# Exploring a minibinder interface, two replacements at a time

The target, a *Marinobacter* wax ester/triacylglycerol synthase domain-containing protein: MSHEQSHLLLPADSAWLALERPENPMTITVMLRVDGLTAPRLREFLQVYWLAWERFRFMPVQRSPGWWWEQDPVFDLKHHLDVVLDRFSHDELQDWVSARLNQPLPLYRPRWKFWLAPNAEGGAALILRLYHCYADGLSLLGIFD

The starting 63-residue minibinder: MKILRVKGFSLEVPDDVELKSVIETPDGYLDVNLYSRKYERWYLVFINKRTRKVRVLPNVIWL

A model of the two together, with the target as the first chain:
Amino acid sequence: MSHEQSHLLLPADSAWLALERPENPMTITVMLRVDGLTAPRLREFLQVYWLAWERFRFMPVQRSPGWWWEQDPVFDLKHHLDVVLDRFSHDELQDWVSARLNQPLPLYRPRWKFWLAPNAEGGAALILRLYHCYADGLSLLGIFD
Amino acid sequence: MKILRVKGFSLEVPDDVELKSVIETPDGYLDVNLYSRKYERWYLVFINKRTRKVRVLPNVIWL
Repeated sequence: MSHEQSHLLLPADSAWLALERPENPMTITVMLRVDGLTAPRLREFLQVYWLAWERFRFMPVQRSPGWWWEQDPVFDLKHHLDVVLDRFSHDELQDWVSARLNQPLPLYRPRWKFWLAPNAEGGAALILRLYHCYADGLSLLGIFD
Repeated sequence: MKILRVKGFSLEVPDDVELKSVIETPDGYLDVNLYSRKYERWYLVFINKRTRKVRVLPNVIWL
């Protein structure tokens, strides 16, 4: 093999073992490139398509037996969407996401939230964090068709 | 452990990890979506093509 061809190897098995037990394993982060998307258009998408699924107004609550869906009596979309105006390089976007991987979503709200980064380098980015139970019985990719 | 080859890079990953997709960004990154069948979990691998630095984030996917 050519000495000039670069090969990247992830750290040894111990590094992968650390990744198999993240501190917040219930939360999935989905990143999308959404060039040209504005906050008003995203709000409309959420109102029309996302919230057409009743579960996104409900909170997953662990009770005996198992998990339950309890309605948020004070649901308000303003708590589920932020705009992040920072001009992120790709590295800075990674840092921003990484810093949030271990932060739980508020227990007293439906456990999902969107962030729109319209000024990210390379195009607007949309970041969704949600408890994975919201995607049970649904294809995660199919939600964003 | 096995080797996945991605656009001229080699990644050493656990045997149950599958390559699902690769996104090459205009600003010189590869965003690599991996899936672990053992843990039913996504991993996102960020590769900086210029510096060749690699980061792995658990429970992250780039669509």

The site on the target has three parts: a loop-rich stretch near the N-terminus, a strand from Thr27 to Arg33, and a helical face running from His90 to Leu101. All structures and binding effects here come from a model's calculations, not from measurements. Each mutant is built from the current lead and compared with it.

## Arg52Leu + Trp62Asp

What happens when the binder trades an arginine for leucine and a tryptophan for aspartate?

Prediction: The modelled interface deteriorates sharply. Arg52 originally hydrogen-bonds to target Ser6, while Trp62 lies against target Met31, Arg33, His90 and Leu93. The mutant has no reliable placement, plausibly because a small acid cannot cover that partly greasy patch.

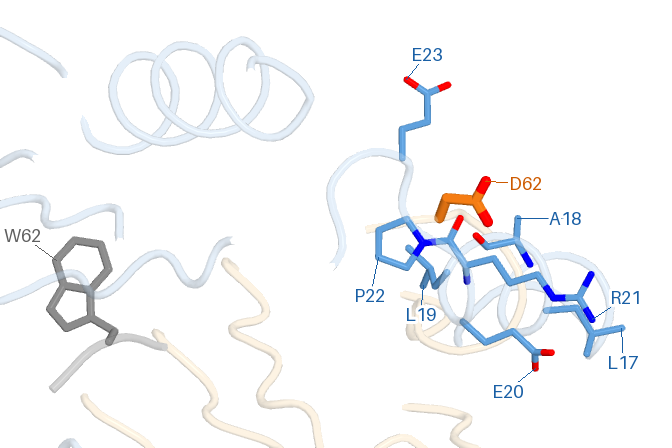
Trp62Asp laid onto the earlier pose, with the old side chain gray, the new one orange and target residues Leu17 to Glu23 blue. Here and below, any dashes link polar atoms that lie close in one sampled model; only those that persist from model to model count as bonds in the text.

## Ser10His + Tyr29Trp

How does the binder fare with larger side chains on two strands?

Prediction: It is predicted to bind better. Ser10 made a backbone hydrogen bond with target Leu8; His10 pairs with the backbone of target His7 and Leu9, touches Leu8 and hydrogen-bonds to Ser6. Trp29 gives up tyrosine's hydrogen bond to target Asp91 but covers Gln94 as well as His90 and Asp91. Either broader contact could explain the gain. Both replacements enter the current lead.

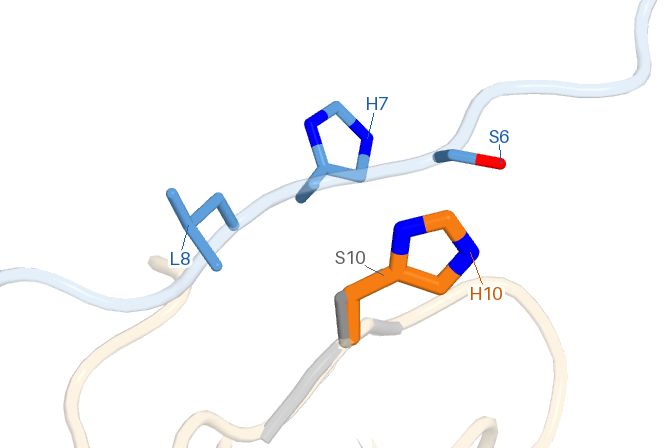
Ser10His with target Ser6, His7 and Leu8.

## Lys53Glu + Val60Arg

What comes of reversing one charge and adding another?

Prediction: Binding becomes far less likely, by the model. Lys53 only grazes target Asp91, whereas Val60 nestles against target Thr29 and Met31. A long, charged arginine probably fits poorly there, though its effect is not isolated. No dependable pose emerges.

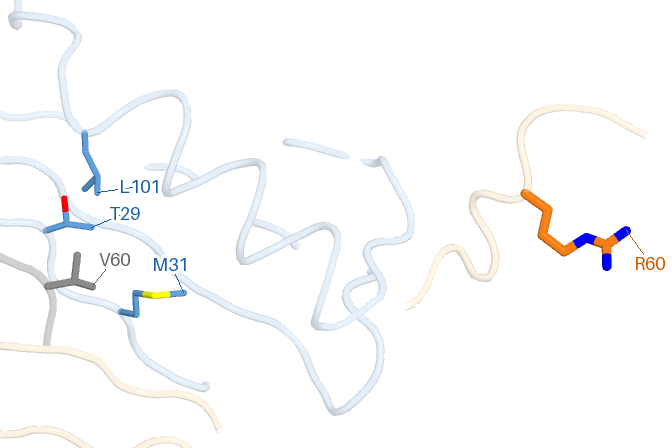
Val60Arg overlaid on the earlier pose, with target Thr29, Met31 and Leu101.

## Gly8Arg + Asp27Gln

How do two loop replacements play out?

Prediction: The pair is computed to be strongly unfavorable. Gly8 shares a backbone hydrogen bond with target His7, and Asp27 rests against target His90. The mutant's position is uncertain; perhaps the first loop needs glycine's backbone freedom.

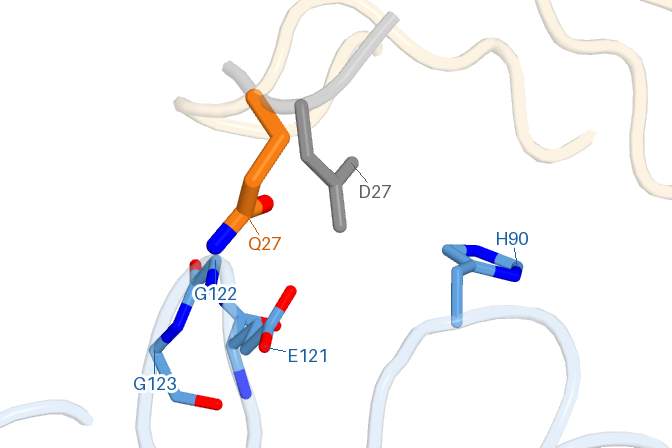
Asp27Gln on the earlier pose, with target His90 and Glu121 to Gly123.

## Phe46Ile + Val60Ser

What if two strand side chains shrink?

Prediction: This mutant is far inferior by the score. Phe46 leans on His90 and Gln94 of the target helix, and Val60 on Thr29 and Met31 of the target strand. Trimming nonpolar surface from both may be why the model cannot place the binder reliably.

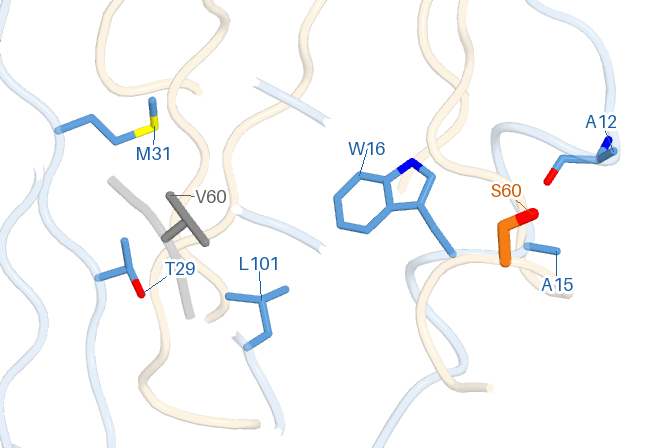
Val60Ser superimposed on the earlier pose, with target residues including Thr29, Met31 and Leu101.

## Val54Ile + Ile61Gln

What follows when one strand gains a carbon and another an amide?

Prediction: The modelled interface improves. The pose shifts, and Ile54 meets target Ala15 where valine met Leu9. Gln61 loses isoleucine's contact with target Val30 but keeps the backbone hydrogen bonds to Thr29 and Met31, which need no hydrophobic side chain.

Binder His10 now pairs with target Ala15 and binder Glu12 lies against target Trp16, while binder Gly8 releases target His7. This realignment may supply the benefit, but neither replacement can take sole credit. Both join the current lead.

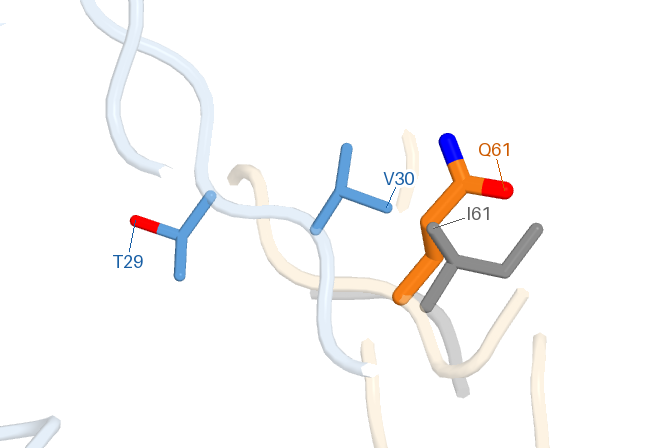
Ile61Gln with target Thr29 and Val30.

## Leu34Glu + Trp62Phe

How does the design respond to a new acid and a smaller aromatic ring?

Prediction: It is predicted to bind much worse. In a different pose, Phe62 meets target Glu23 and Asn24, away from tryptophan's patch of Met31, Leu32, Arg33 and Leu93. Leu34 only brushed target Leu17, and Glu34 finds no lasting partner; its charge might disturb the binder's own fold.

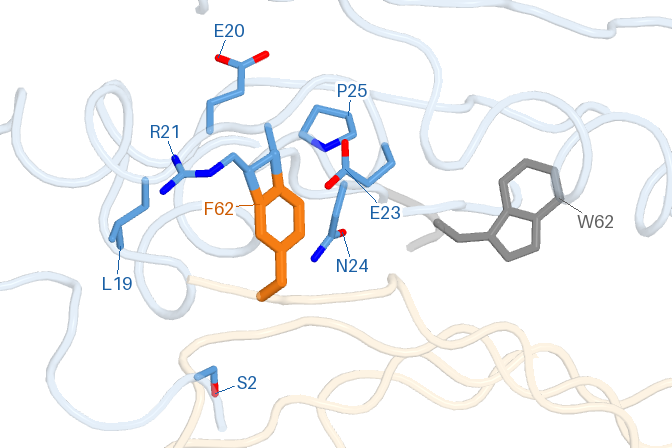
Trp62Phe with the old binder laid onto the new pose, among target residues including Glu23 and Asn24.

## Arg55Asn + Asn59Leu

What if a strand gains an asparagine and a loop loses one?

Prediction: The computed effect is highly unfavorable. Arg55 forms a salt bridge with target Asp95 and a hydrogen bond with Ser98, while Asn59 bonds to the backbone of target Pro25 and Thr29. Asparagine lacks arginine's reach and charge, and leucine's side chain cannot hydrogen-bond, which may explain the lack of a settled pose.

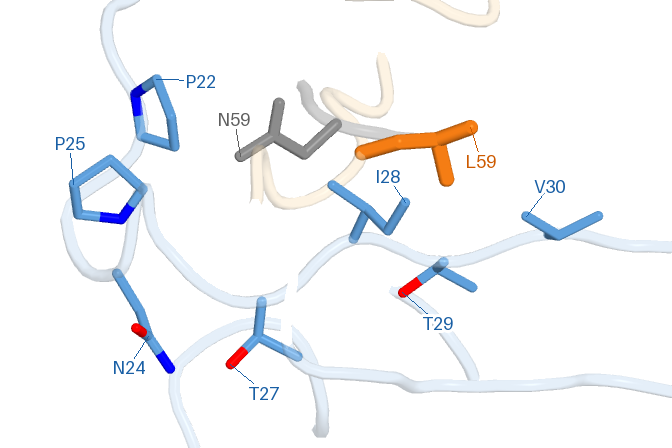
Asn59Leu on the earlier pose, with target residues including Pro25, Ile28 and Thr29.

## Ile54Glu + Gln61Glu

What do two glutamates do to the C-terminal strands?

Prediction: By the model, this mutant is much less likely to bind. No convincing pose remains. Ile54 offered target Ala15 a nonpolar surface, and Gln61 paired with the target strand. Partly burying a charge at either position could be costly.

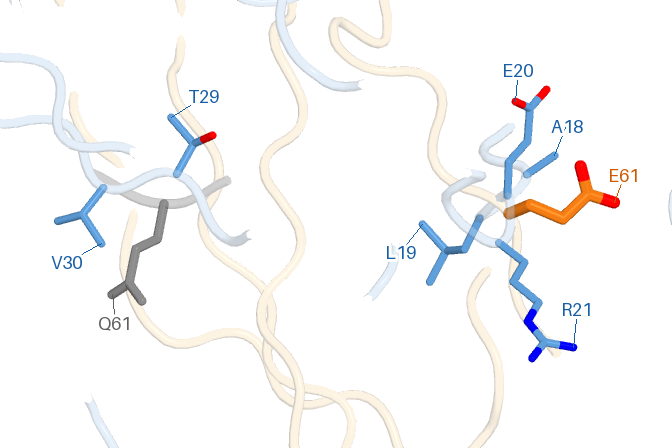
Gln61Glu overlaid on the earlier pose, with target Ala18 to Arg21, Thr29 and Val30.

## Met1Leu + Trp29Asn

What is the effect of changing the first residue and swapping a ring for an amide?

Prediction: Predicted binding falls steeply. Met1 has no persistent target contact, but Trp29 spans target His90, Asp91 and Gln94. Losing the broad face that tyrosine or tryptophan provides is the likelier reason the placement becomes uncertain.

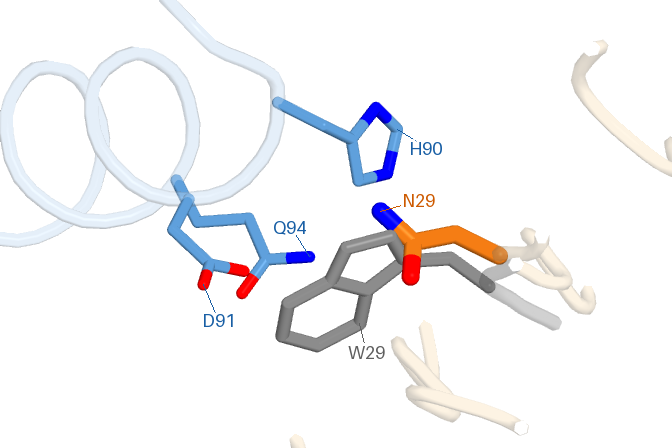
Trp29Asn with target His90, Asp91 and Gln94.

## Ile54Leu + Trp62Tyr

How do two replacements within the same chemical families fare?

Prediction: The modelled interface deteriorates greatly. The pose shifts and neither new residue holds a steady contact, whereas Ile54 touched target Ala15 and Trp62 covered target Met31 to Arg33 and Leu93. Side-chain shape seems to matter beyond chemical class.

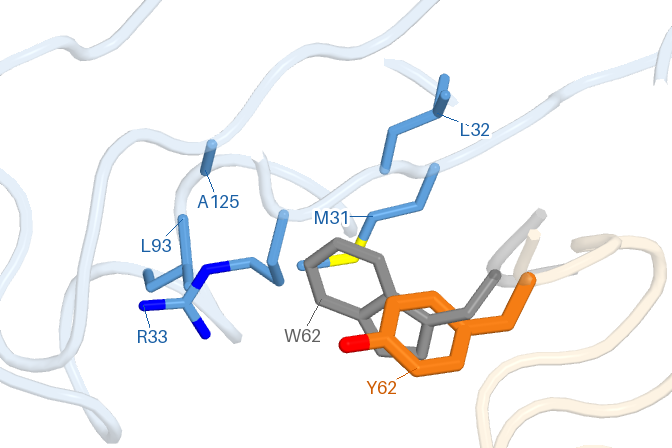
Trp62Tyr with target Met31, Leu32, Arg33, Leu93 and Ala125.

## Phe46Thr + Val60Thr

What happens with threonine on two strands?

Prediction: The result is markedly inferior by the score. Thr46 lacks the ring that lay on target His90 and Gln94. Thr60 resembles valine in shape but would bring a hydroxyl toward target Thr29, Met31 and Leu101. The pose is unresolved, consistent with a need for nonpolar packing at one or both positions.

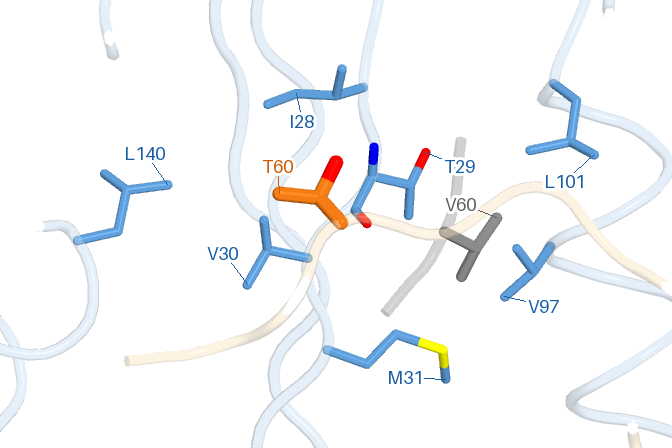
Val60Thr on the earlier pose, with target residues including Thr29, Met31 and Leu101.

## Phe9Glu + Pro58Tyr

What if one aromatic ring goes and another arrives?

Prediction: The mutant is predicted to bind worse. It adopts a different pose, in which Glu9 lacks phenylalanine's contact with target Asp13. Pro58 fitted against target Pro22 and Leu101, but Tyr58 merely skims Pro11 and Leu101, suggesting that compact proline suits this space better.

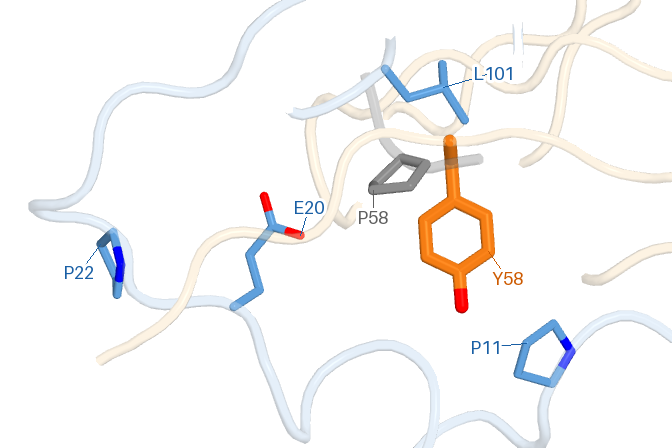
Pro58Tyr with target Pro11, Glu20, Pro22 and Leu101.

## Leu11Tyr + Arg55Ala

What comes of enlarging one side chain and truncating another?

Prediction: The model finds binding far less likely. Ala55 only grazes target Gln94, without arginine's bonds to Asp95 and Ser98. Tyr11 meets target Ser6 and Leu8 instead of Leu17, and in the shifted pose binder His10 loses target Ser14 and Ala15. Losses on both the helix and the loop probably contribute.

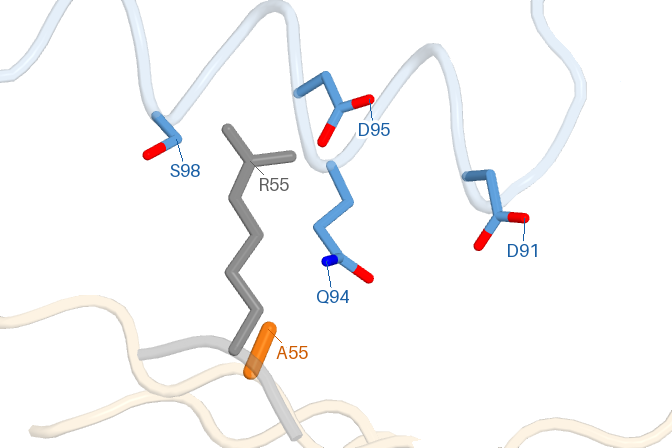
Arg55Ala with target Asp91, Gln94, Asp95 and Ser98.

## Tyr43Ile + Leu57Phe

How does trading aromatic and aliphatic side chains on two strands turn out?

Prediction: It is computed to be very unfavorable. Tyr43 touches target Leu19 and hydrogen-bonds to the Glu20 backbone, which isoleucine's side chain cannot do. Leu57 sits against target Val97, Ser98 and Leu101, where a rigid ring may crowd the helix. The model offers no trustworthy arrangement.

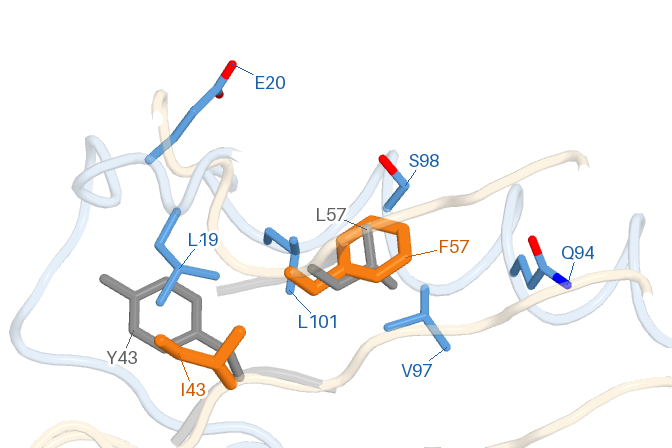
Tyr43Ile + Leu57Phe on the earlier pose, with target Leu19, Glu20, Gln94, Val97, Ser98 and Leu101.

## Phe9Arg + His10Phe

What happens when neighbors become arginine and phenylalanine?

Prediction: Modelled binding worsens substantially. Arg9 loses phenylalanine's contact with target Asp13, despite their opposite charges. Phe10 keeps the backbone pairing with target Ala15 and touches Leu9 and Ser14, but lacks histidine's hydrogen bond to Ser14. A new salt bridge from binder Lys53 to target Asp91 apparently cannot compensate.

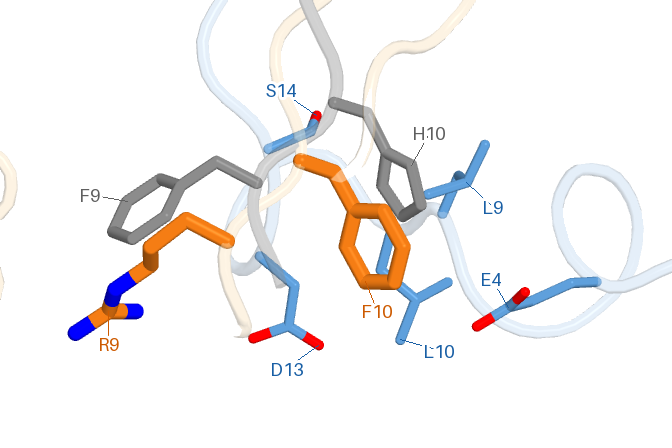
Phe9Arg + His10Phe with target residues including Leu9, Asp13 and Ser14.

## Phe9Val + Trp62Ile

How do branched side chains compare with two aromatic ones?

Prediction: They are far inferior by the score. Val9 loses target Asp13, Ile62 leaves the patch around target Met31, and neither finds a steady alternative. The binder shifts, bringing its Ile23 and Thr25 against target Arg33. The smaller side chains may be unable to hold the earlier pose.

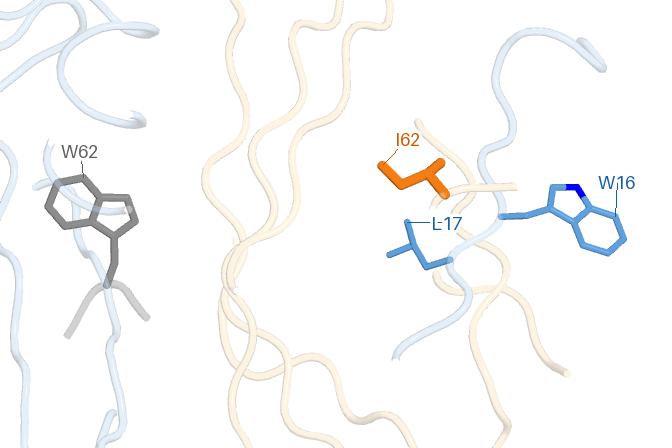
Trp62Ile with the old binder laid onto the new pose, alongside target Trp16 and Leu17.

## His10Met + Leu11Val

What do methionine and valine do side by side on a strand?

Prediction: The mutant is expected to bind much worse. His10 hydrogen-bonds to target Ser14, and Leu11 reaches target Leu17. Methionine is a poor hydrogen-bonding partner and valine is shorter than leucine, so both contacts may suffer, though there is no firm pose to confirm this.

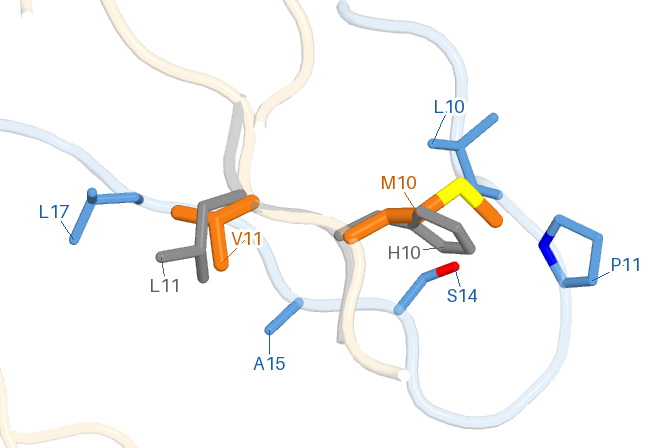
His10Met + Leu11Val on the earlier pose, with target residues including Ser14, Ala15 and Leu17.

## Ser10His + Tyr29Trp + Val54Ile + Ile61Gln

The best design carries these four replacements. It is predicted to bind far better than the start, and its interface is modelled with confidence.

Its sequence: MKILRVKGFHLEVPDDVELKSVIETPDGWLDVNLYSRKYERWYLVFINKRTRKIRVLPNVQWL

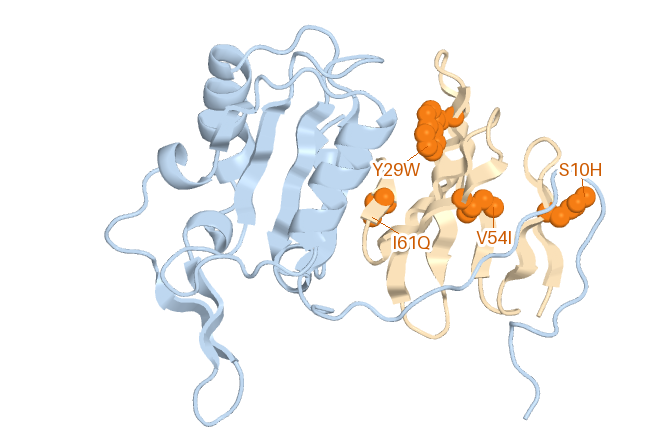
The final complex, with the target pale blue, the binder pale orange and the replaced side chains as orange spheres.

## What this target wants

The predictions favor a binder whose residues 59, 61 and 63 pair with the backbone of target Thr29 and Met31. Around this pairing they favor nonpolar Val60 and Leu63 and a broad Trp62. Position 61 accommodates isoleucine or neutral glutamine.

Against the target helix, the model prefers aromatic rings at binder positions 29 and 46, compact packing from Leu57 and Pro58, and Arg55 reaching target Asp95. Along the target loop, it prefers hydrogen bonds from binder His10 and Tyr43, supported by Phe9, Leu11 and Ile54.

The predictions argue against polar residues at binder position 60, smaller residues at 46 or 62, acids at 54 and 61, and removing Phe9 or Arg55. Because every mutant changes two residues, the firmest lessons are those that recur with different partners, above all keeping Val60 and Trp62.